Side-chain swaps in a nanobody against a DUF928 protein

The target is a DUF928 domain-containing protein from Oscillatoriales: MTPALLVFLATGWLEAGLLGNLVPRVVEGNSGRSPQPHQIQKQLNPVASDTVARFDPPDRGAPEGDVVDAAGTRGKCPQDALQPNPPLTVLVPRVTPDARDWAFTVSPRPTFWVYVPETVASEGLFVVRDRQWNDIYRQEVALPESGILELQLPDTVEELALEEDYRWQFAVICPPDGTGAPREVVAQGWVRRVEPTPSLIDQLQQQPERDRPLVYGQNGIWYESLSGLAHQRQATPDDPQLQQRWQDFLESAGLAEFSEFSLVN

The starting binder is a 118-residue nanobody (VHH): QVQLVESGGGLVQPGGSLRLSCAASGFTISDFAMTWVRQAPGKGPEWIAVIDMDGRTKRTDSTKGRFTISRDNAKNTLYLQMTSLKPEDTALYYCAKESLLLGWLGYRGPGTQVTVSS

Structure prediction before any mutation:
Amino acid sequence: MTPALLVFLATGWLEAGLLGNLVPRVVEGNSGRSPQPHQIQKQLNPVASDTVARFDPPDRGAPEGDVVDAAGTRGKCPQDALQPNPPLTVLVPRVTPDARDWAFTVSPRPTFWVYVPETVASEGLFVVRDRQWNDIYRQEVALPESGILELQLPDTVEELALEEDYRWQFAVICPPDGTGAPREVVAQGWVRRVEPTPSLIDQLQQQPERDRPLVYGQNGIWYESLSGLAHQRQATPDDPQLQQRWQDFLESAGLAEFSEFSLVN
Amino acid sequence: QVQLVESGGGLVQPGGSLRLSCAASGFTISDFAMTWVRQAPGKGPEWIAVIDMDGRTKRTDSTKGRFTISRDNAKNTLYLQMTSLKPEDTALYYCAKESLLLGWLGYRGPGTQVTVSS
């Protein structure tokens, strides 16, 4: 039996702060640098107000070998005059040479973001699938104008299981031409739900709410960092620091070309 | 005008081998995930294997090690190499182009029959 893990699971990670003993103590942060190689406590470093927003990818990449992409992102609707540049793109990190588009969440129901280029199509389809290709959620989506679209899982959807890989897909459903099923332009990414570490929990509790997306990013938690920054931009669109954080974060993840598109939800 | 035509099925003894082919026209197979699906009499469809745009593959656990999906982009043709065939592999085998809207059987051919019997 693994009592420490069971204690975390039994108390729920979102409410774990009430249990006291799940929060590691911060050793004094203003102490001089220690050369001791076996110091076992990490100091919690607060995020300074001028800290650059960035995503620090975890050392381990996406699952190997058994993970395949469904339908490609290379097309356009036949009715669209121009090939989009950039194309329909899910906002997931592009920082590894493996080109595997996946990332971590600490949420049972993370929020997803997709760039939708200009298109004559008016309808989209959002789908989340498990590794056995079963749909766990699908939603028809009215396409807004071109921009970055927010996609949410409602509370009625089964929570993502811990340590399981899910793929999420977004399709632009091309207008029908009377000859059969409409064409689809599809992009996809991957998500794995992980437990937040005690260090992450402590950092979140000790930082102002405004800086929590940076804490997520520095700890390799993509979806909560991206969503936090996106929501801050939406709430205060005239704040140049939030715009700069957005740009820096996307650049750090290989997504700089998306930093000036509108958030259209 | 998407068209998929399967071939290479037939009667084979247990332990035998077959190579199924799927000729595609009206689209470029390397632009899409392509899959093999089988349907035994009285059963629902069962996906067998998928190959994505980058050539990565995944197989159902029950056939892992016995069936290998591949493609030849120059011929616009998908393949399923089947070995160590068992009577429970008897089914109508389809190749399919995945459709998110229509699912695994969105665009498929008429299928090719594989019968494993002594």

The site combines strands and loops. In the starting model, the nanobody's CDR1 and CDR2 lie against a target loop stretch from Val68 to Arg74. CDR3 reaches strands where the target's hydrophobic Leu125 and Val127 sit among charged Arg129, Arg138 and Glu184, and it also meets target Trp133 in a loop. Numbering is sequential along each chain and follows no antibody scheme.

Nothing here is measured in a lab: the structures are predicted, and each effect is called from a computed assessment of the interface. Each mutant is built on the best design so far, the incumbent, and compared with it.

Predicted engagement of the target by the Trp104Phe mutant is essentially unchanged. In CDR3, Trp104 rests against target Trp133, whereas the smaller phenylalanine finds no lasting partner. That ring contact seems to count for little in this pose. The starting design remains the incumbent.

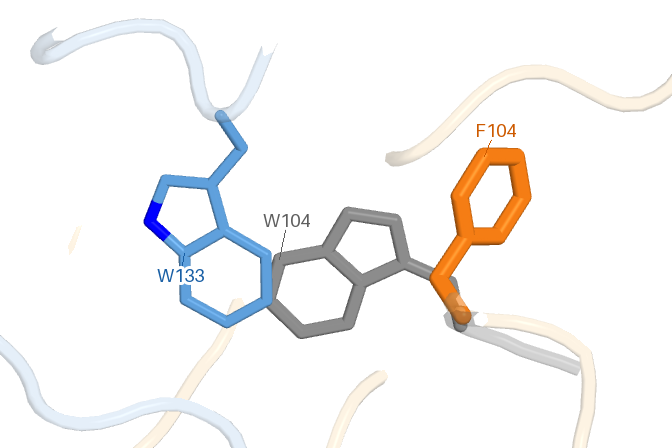
Trp104Phe beside target Trp133, with the old side chain gray, the new one orange and the target blue. These views use one predicted model apiece and draw its polar contacts as dashes; the text counts only contacts that most of the models share.

Consider Arg56Phe, in CDR2. Predicted affinity rises sharply, and this mutant becomes the incumbent. Arginine hydrogen-bonds to the backbone of target Asp98, while phenylalanine settles against target Glu64, Gly65, Trp133 and Trp190 in a shifted pose. Binder Val50 and Asp52 leave target Val68, and Asp52 trades its hydrogen bond to the Asp69 backbone for one to Gln188. Binder Met53 gains packing against Val186 and Gln188. A flat, nonpolar ring plausibly suits the tryptophans and loop backbone, though the gain may come from the whole rearrangement.

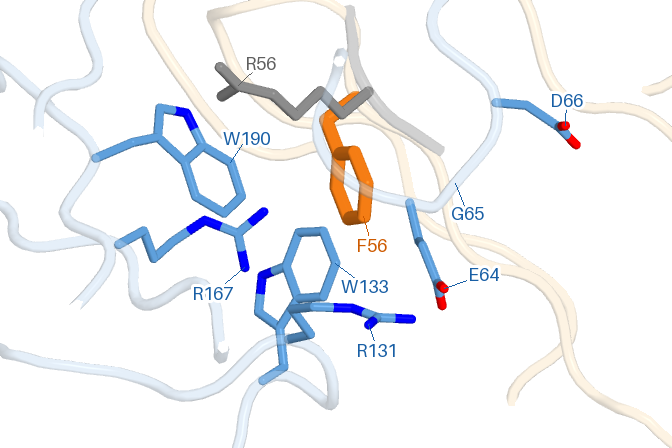
Arg56Phe among target Glu64, Gly65, Trp133 and Trp190, with the old binder laid onto the new pose.

With Leu100Arg applied in CDR3, predicted binding is greatly reduced. Leucine nestles against target Val127, Gln169 and Val186 while its backbone hydrogen-bonds to Arg138 and Glu184. The arginine mutant cannot be placed reliably on the target. A long, charged side chain is probably a poor match for this largely nonpolar patch, so leucine stays.

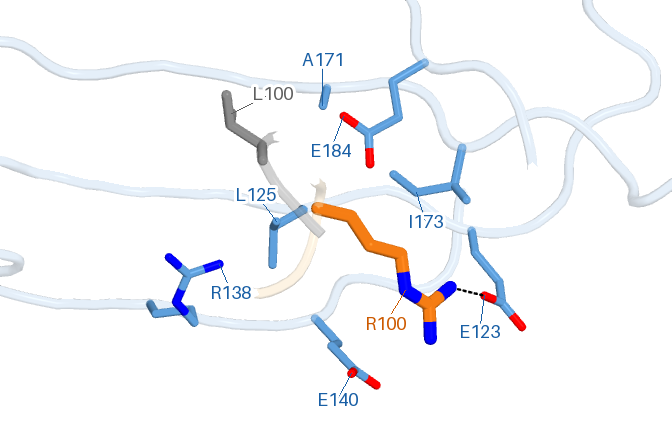
Leu100Arg with target Leu125, Arg138, Ala171, Ile173 and Glu184.

Next is Glu98Asp in CDR3, predicted to bind more tightly than the incumbent and carried forward. Both acids form a salt bridge with target Arg129, but aspartate is one methylene shorter. New packing appears elsewhere: binder Ala33 on target Trp133, Phe56 on Pro63, and Leu100 on Ala171. The shorter link may let the surrounding surfaces sit closer together.

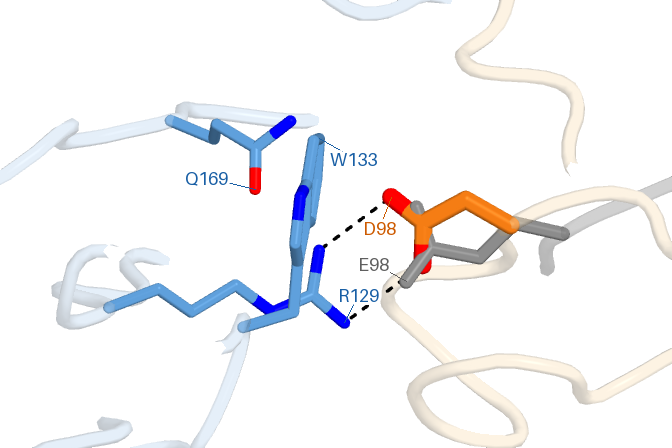
Glu98Asp with target Arg129, Trp133 and Gln169.

In silico, the affinity of the Phe32Trp mutant falls far below the incumbent's. In CDR1, Phe32 lies against target Glu184 and Val186. Tryptophan only grazes Ala181 and Pro182, with the binder in a different pose. The double ring is likely too bulky for the space phenylalanine fills.

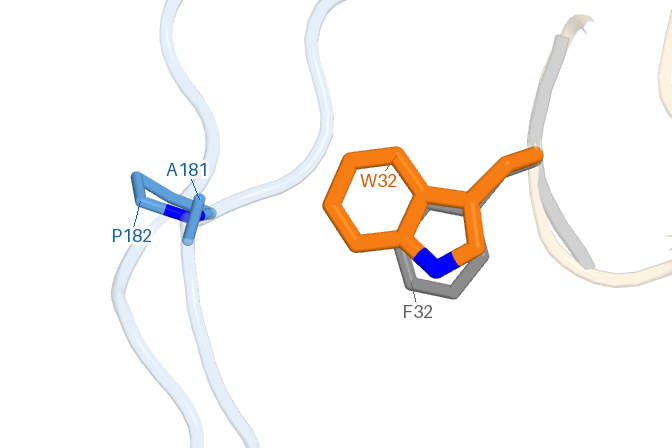
Phe32Trp near target Ala181 and Pro182, with the old binder laid onto the new pose.

Basically, Ser99Glu pushes predicted binding steeply downward. This CDR3 serine hydrogen-bonds to target Glu184, whereas glutamate makes only glancing contact with Glu184 and Arg129. A new salt bridge from binder Asp54 to target Arg74 does not compensate. The likely cost is losing a short hydrogen-bond donor that fits beside the target's carboxylate.

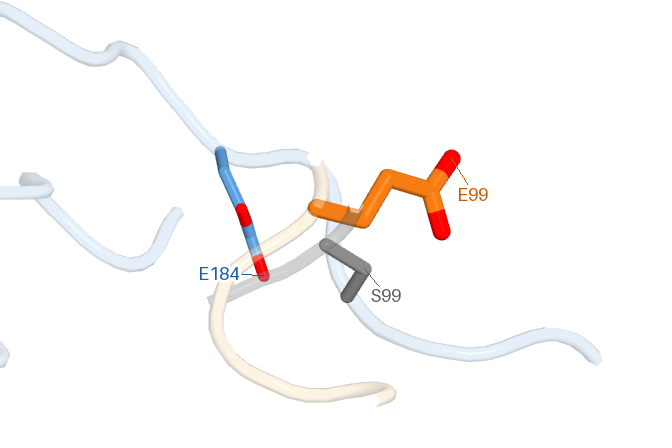
Ser99Glu beside target Glu184.

Modelled engagement wanes with Gly55Arg, in CDR2. The main-chain hydrogen bond to target Val68 survives, and arginine adds packing against Val68, Asp69 and Ala70. However, the binder's framework Arg71 loses its salt bridge to Asp69. The new arginine may be disturbing a pairing worth more than the added contact, and glycine is retained.

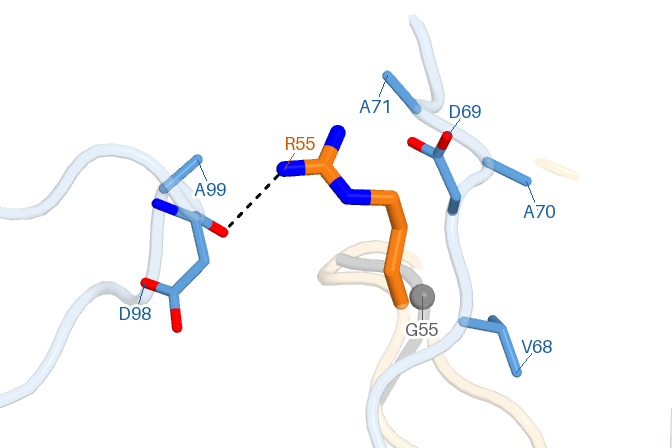
Gly55Arg along target Val68, Asp69, Ala70 and Ala71.

Consider Trp104Phe again, now on a binder carrying Arg56Phe/Glu98Asp. Predicted affinity is raised, and the swap joins the incumbent. Both rings contact target Trp133 here, and binder Leu100 loses its contact with Ala171, so the contacts do not explain the gain. Still, a swap that is neutral in one background can help in another, perhaps because the pose has moved.

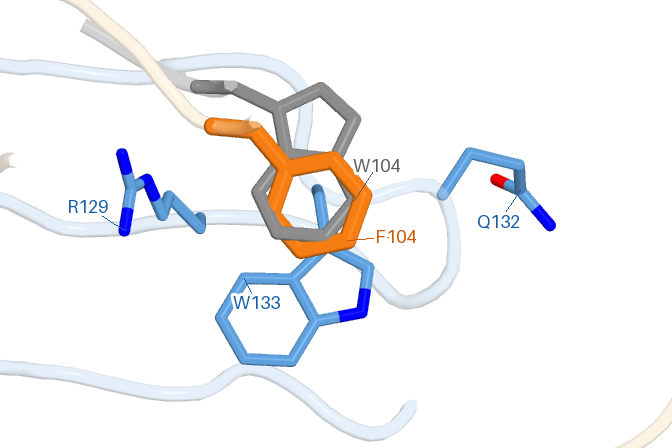
Trp104Phe with target Arg129, Gln132 and Trp133.

With Phe104Tyr applied, binding is expected to stay about level. Tyrosine keeps the ring contact with target Trp133, and binder Lys58 gains a salt bridge to target Glu64 without evident benefit. The extra hydroxyl appears to be tolerated, but the incumbent keeps phenylalanine.

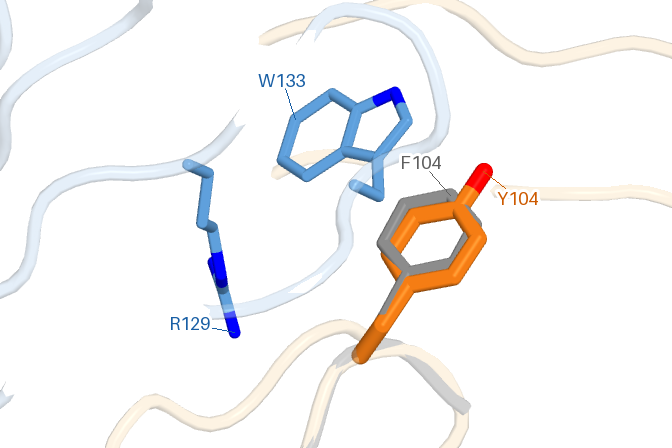
Phe104Tyr with target Arg129 and Trp133.

Next is Gly103Leu in CDR3, predicted to bind far more loosely than the incumbent. Glycine only brushes target Arg129, yet with leucine the model finds no trustworthy binding arrangement. The loop may need a backbone shape that favors glycine, or there may be no room for a side chain.

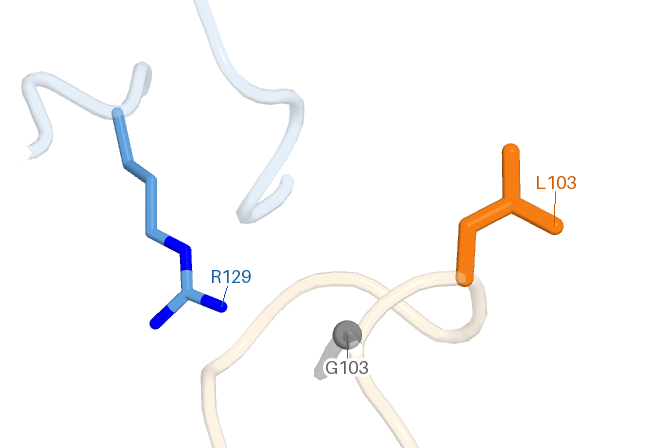
Gly103Leu near target Arg129, with the mutant laid onto the earlier design's pose.

The computed affinity of the Ser99Arg mutant declines severely. Serine's hydrogen bond to target Glu184 gives way to a complex too uncertain to read contacts from. Arginine could in principle pair with that acid, but both charges now fare badly here, which points to size and geometry as the constraint.

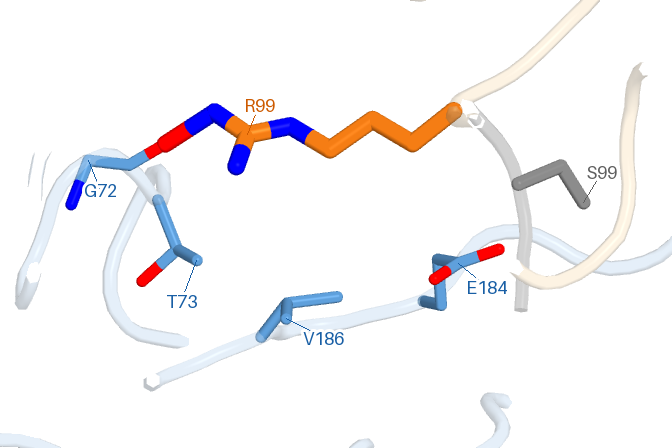
Ser99Arg with target Gly72, Thr73, Glu184 and Val186.

Basically, Ser30Leu moves predicted binding nowhere. In CDR1, serine skims target Gly72 and Thr73, and leucine makes fuller contact with Gly72. This looks like an edge position where extra nonpolar surface buys little, and the swap is not kept.

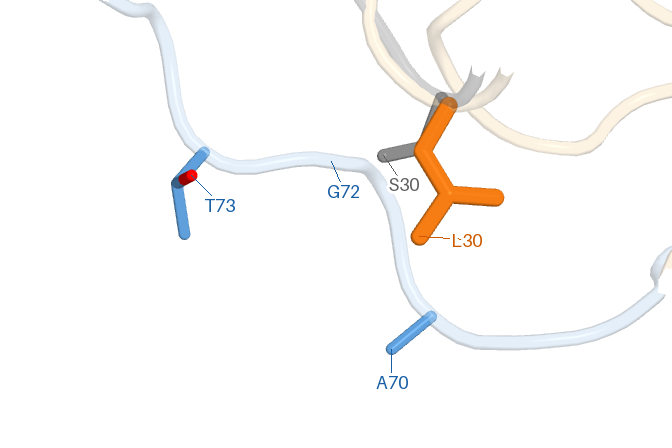
Ser30Leu with target Ala70, Gly72 and Thr73.

Predicted engagement of the target by the Asp54Gly mutant weakens. The CDR2 aspartate hydrogen-bonds to target Gln188, while glycine hardly reaches Val68. The pose shifts, binder Phe56 loses target Glu64, and binder Thr57 loses its main-chain bond to Asp66. Binder Lys58 is no longer close to the like-charged target Arg131, but any relief is insufficient. Asp54 probably helps hold CDR2 in register.

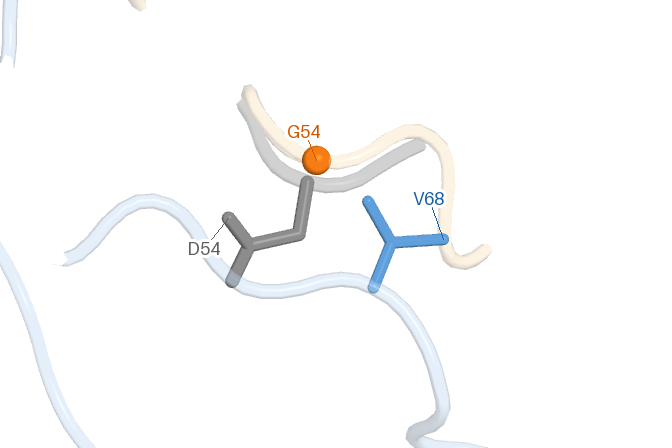
Asp54Gly near target Val68, with the old binder laid onto the new pose.

Consider Asp98Gln in the binder's CDR3. Relative to the incumbent, modelled affinity is much lower. The salt bridge to target Arg129 is replaced by faint contact with Arg129 and Trp133. As the pose moves, binder Asp52 comes off Trp133, and Phe56 comes off Glu64 and Gly65. Since the similarly sized glutamate does form the bridge, the missing charge is the likely cause.

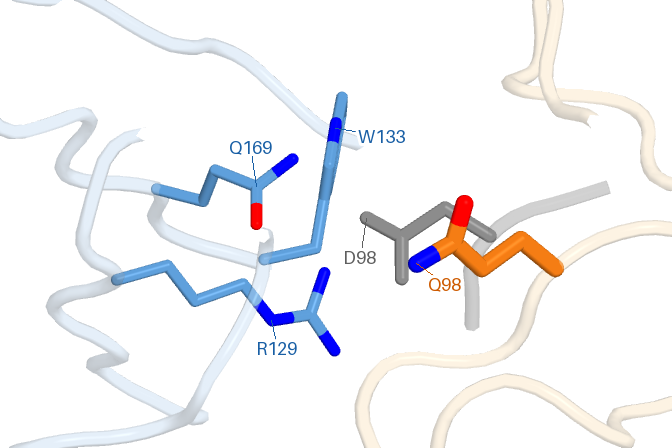
Asp98Gln with target Arg129, Trp133 and Gln169.

With Gly103Asn applied, expected binding drops heavily. Asparagine hydrogen-bonds to target Arg129, which glycine scarcely contacts, so the new bond alone would suggest the opposite result. With both a polar and a nonpolar replacement doing poorly, glycine's small size or backbone freedom is probably what matters.

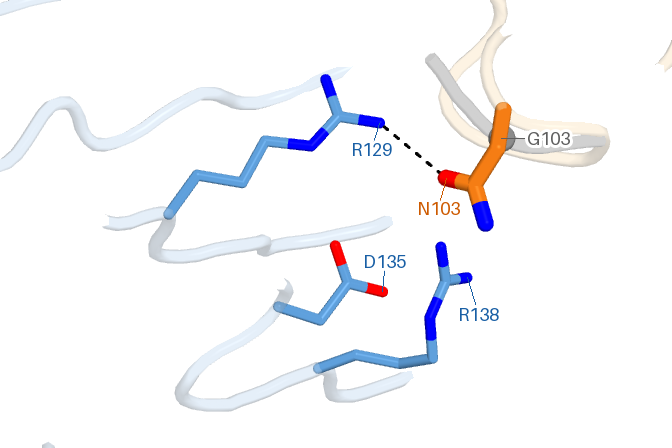
Gly103Asn with target Arg129, Asp135 and Arg138.

Next is Leu100Phe, predicted to be a far looser binder than the incumbent. Leucine fits against target Val127, Gln169 and Val186, but the phenylalanine mutant has no dependable placement. Hydrophobicity alone is apparently not enough. Like arginine, the ring may be the wrong shape to fit while the backbone bonds to target Arg138 and Glu184.

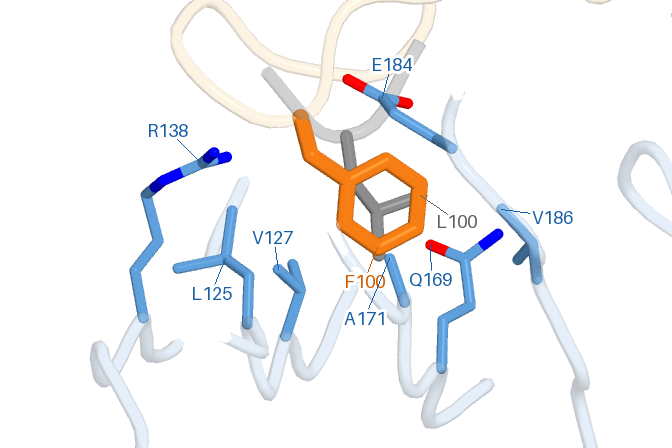
Leu100Phe with target Val127, Arg138, Gln169, Glu184 and Val186.

In silico, the affinity of the Ser99Lys mutant ends up far below the incumbent's. Lysine lies along target Glu184 and hydrogen-bonds to the Pro182 backbone, in place of serine's direct bond to Glu184. As with glutamate and arginine, the side chain seems too long to do serine's job.

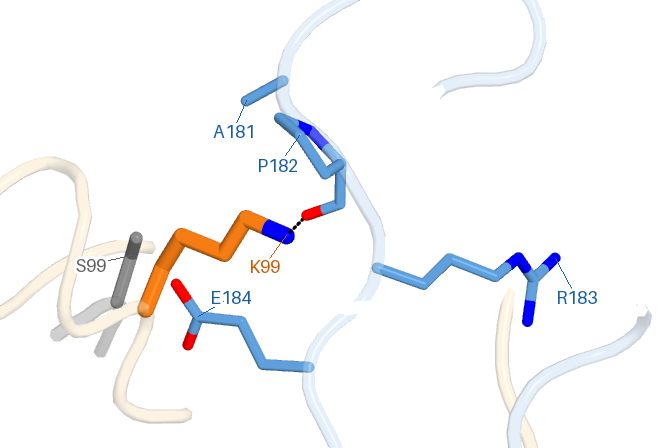
Ser99Lys with target Ala181, Pro182, Arg183 and Glu184.

The best design overall is Arg56Phe/Glu98Asp/Trp104Phe, which has a confidently modelled interface and is predicted to bind far better than the start: QVQLVESGGGLVQPGGSLRLSCAASGFTISDFAMTWVRQAPGKGPEWIAVIDMDGFTKRTDSTKGRFTISRDNAKNTLYLQMTSLKPEDTALYYCAKDSLLLGFLGYRGPGTQVTVSS

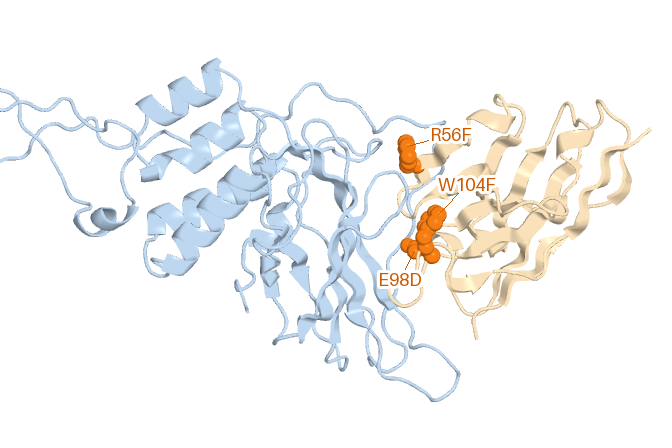
The whole final complex, with the target pale blue, the binder pale orange and the Arg56Phe/Glu98Asp/Trp104Phe side chains as orange spheres.

Against this target, the predictions favor a closely fitted CDR3. That means an acid at binder position 98 for target Arg129, preferably aspartate, and a small serine at 99 to hydrogen-bond to Glu184. Leucine suits position 100, against target Val127, Gln169 and Val186, with the backbones of binder Leu100 and Leu101 also bonding to Glu184. Position 103 does best as glycine, and in the final background phenylalanine or tyrosine at 104 serves against target Trp133.

In the other binder loops, the models favor phenylalanine at 56 against the target's Pro63 to Gly65 stretch, aspartate at 54 for Gln188, glycine at 55, and phenylalanine at 32 over Glu184 and Val186. They argue against larger side chains at 32, 99, 100 and 103, arginine at 55 or 56, and removing the acid at 54 or 98. An added contact is not enough by itself, particularly when it costs an existing hydrogen bond or salt bridge.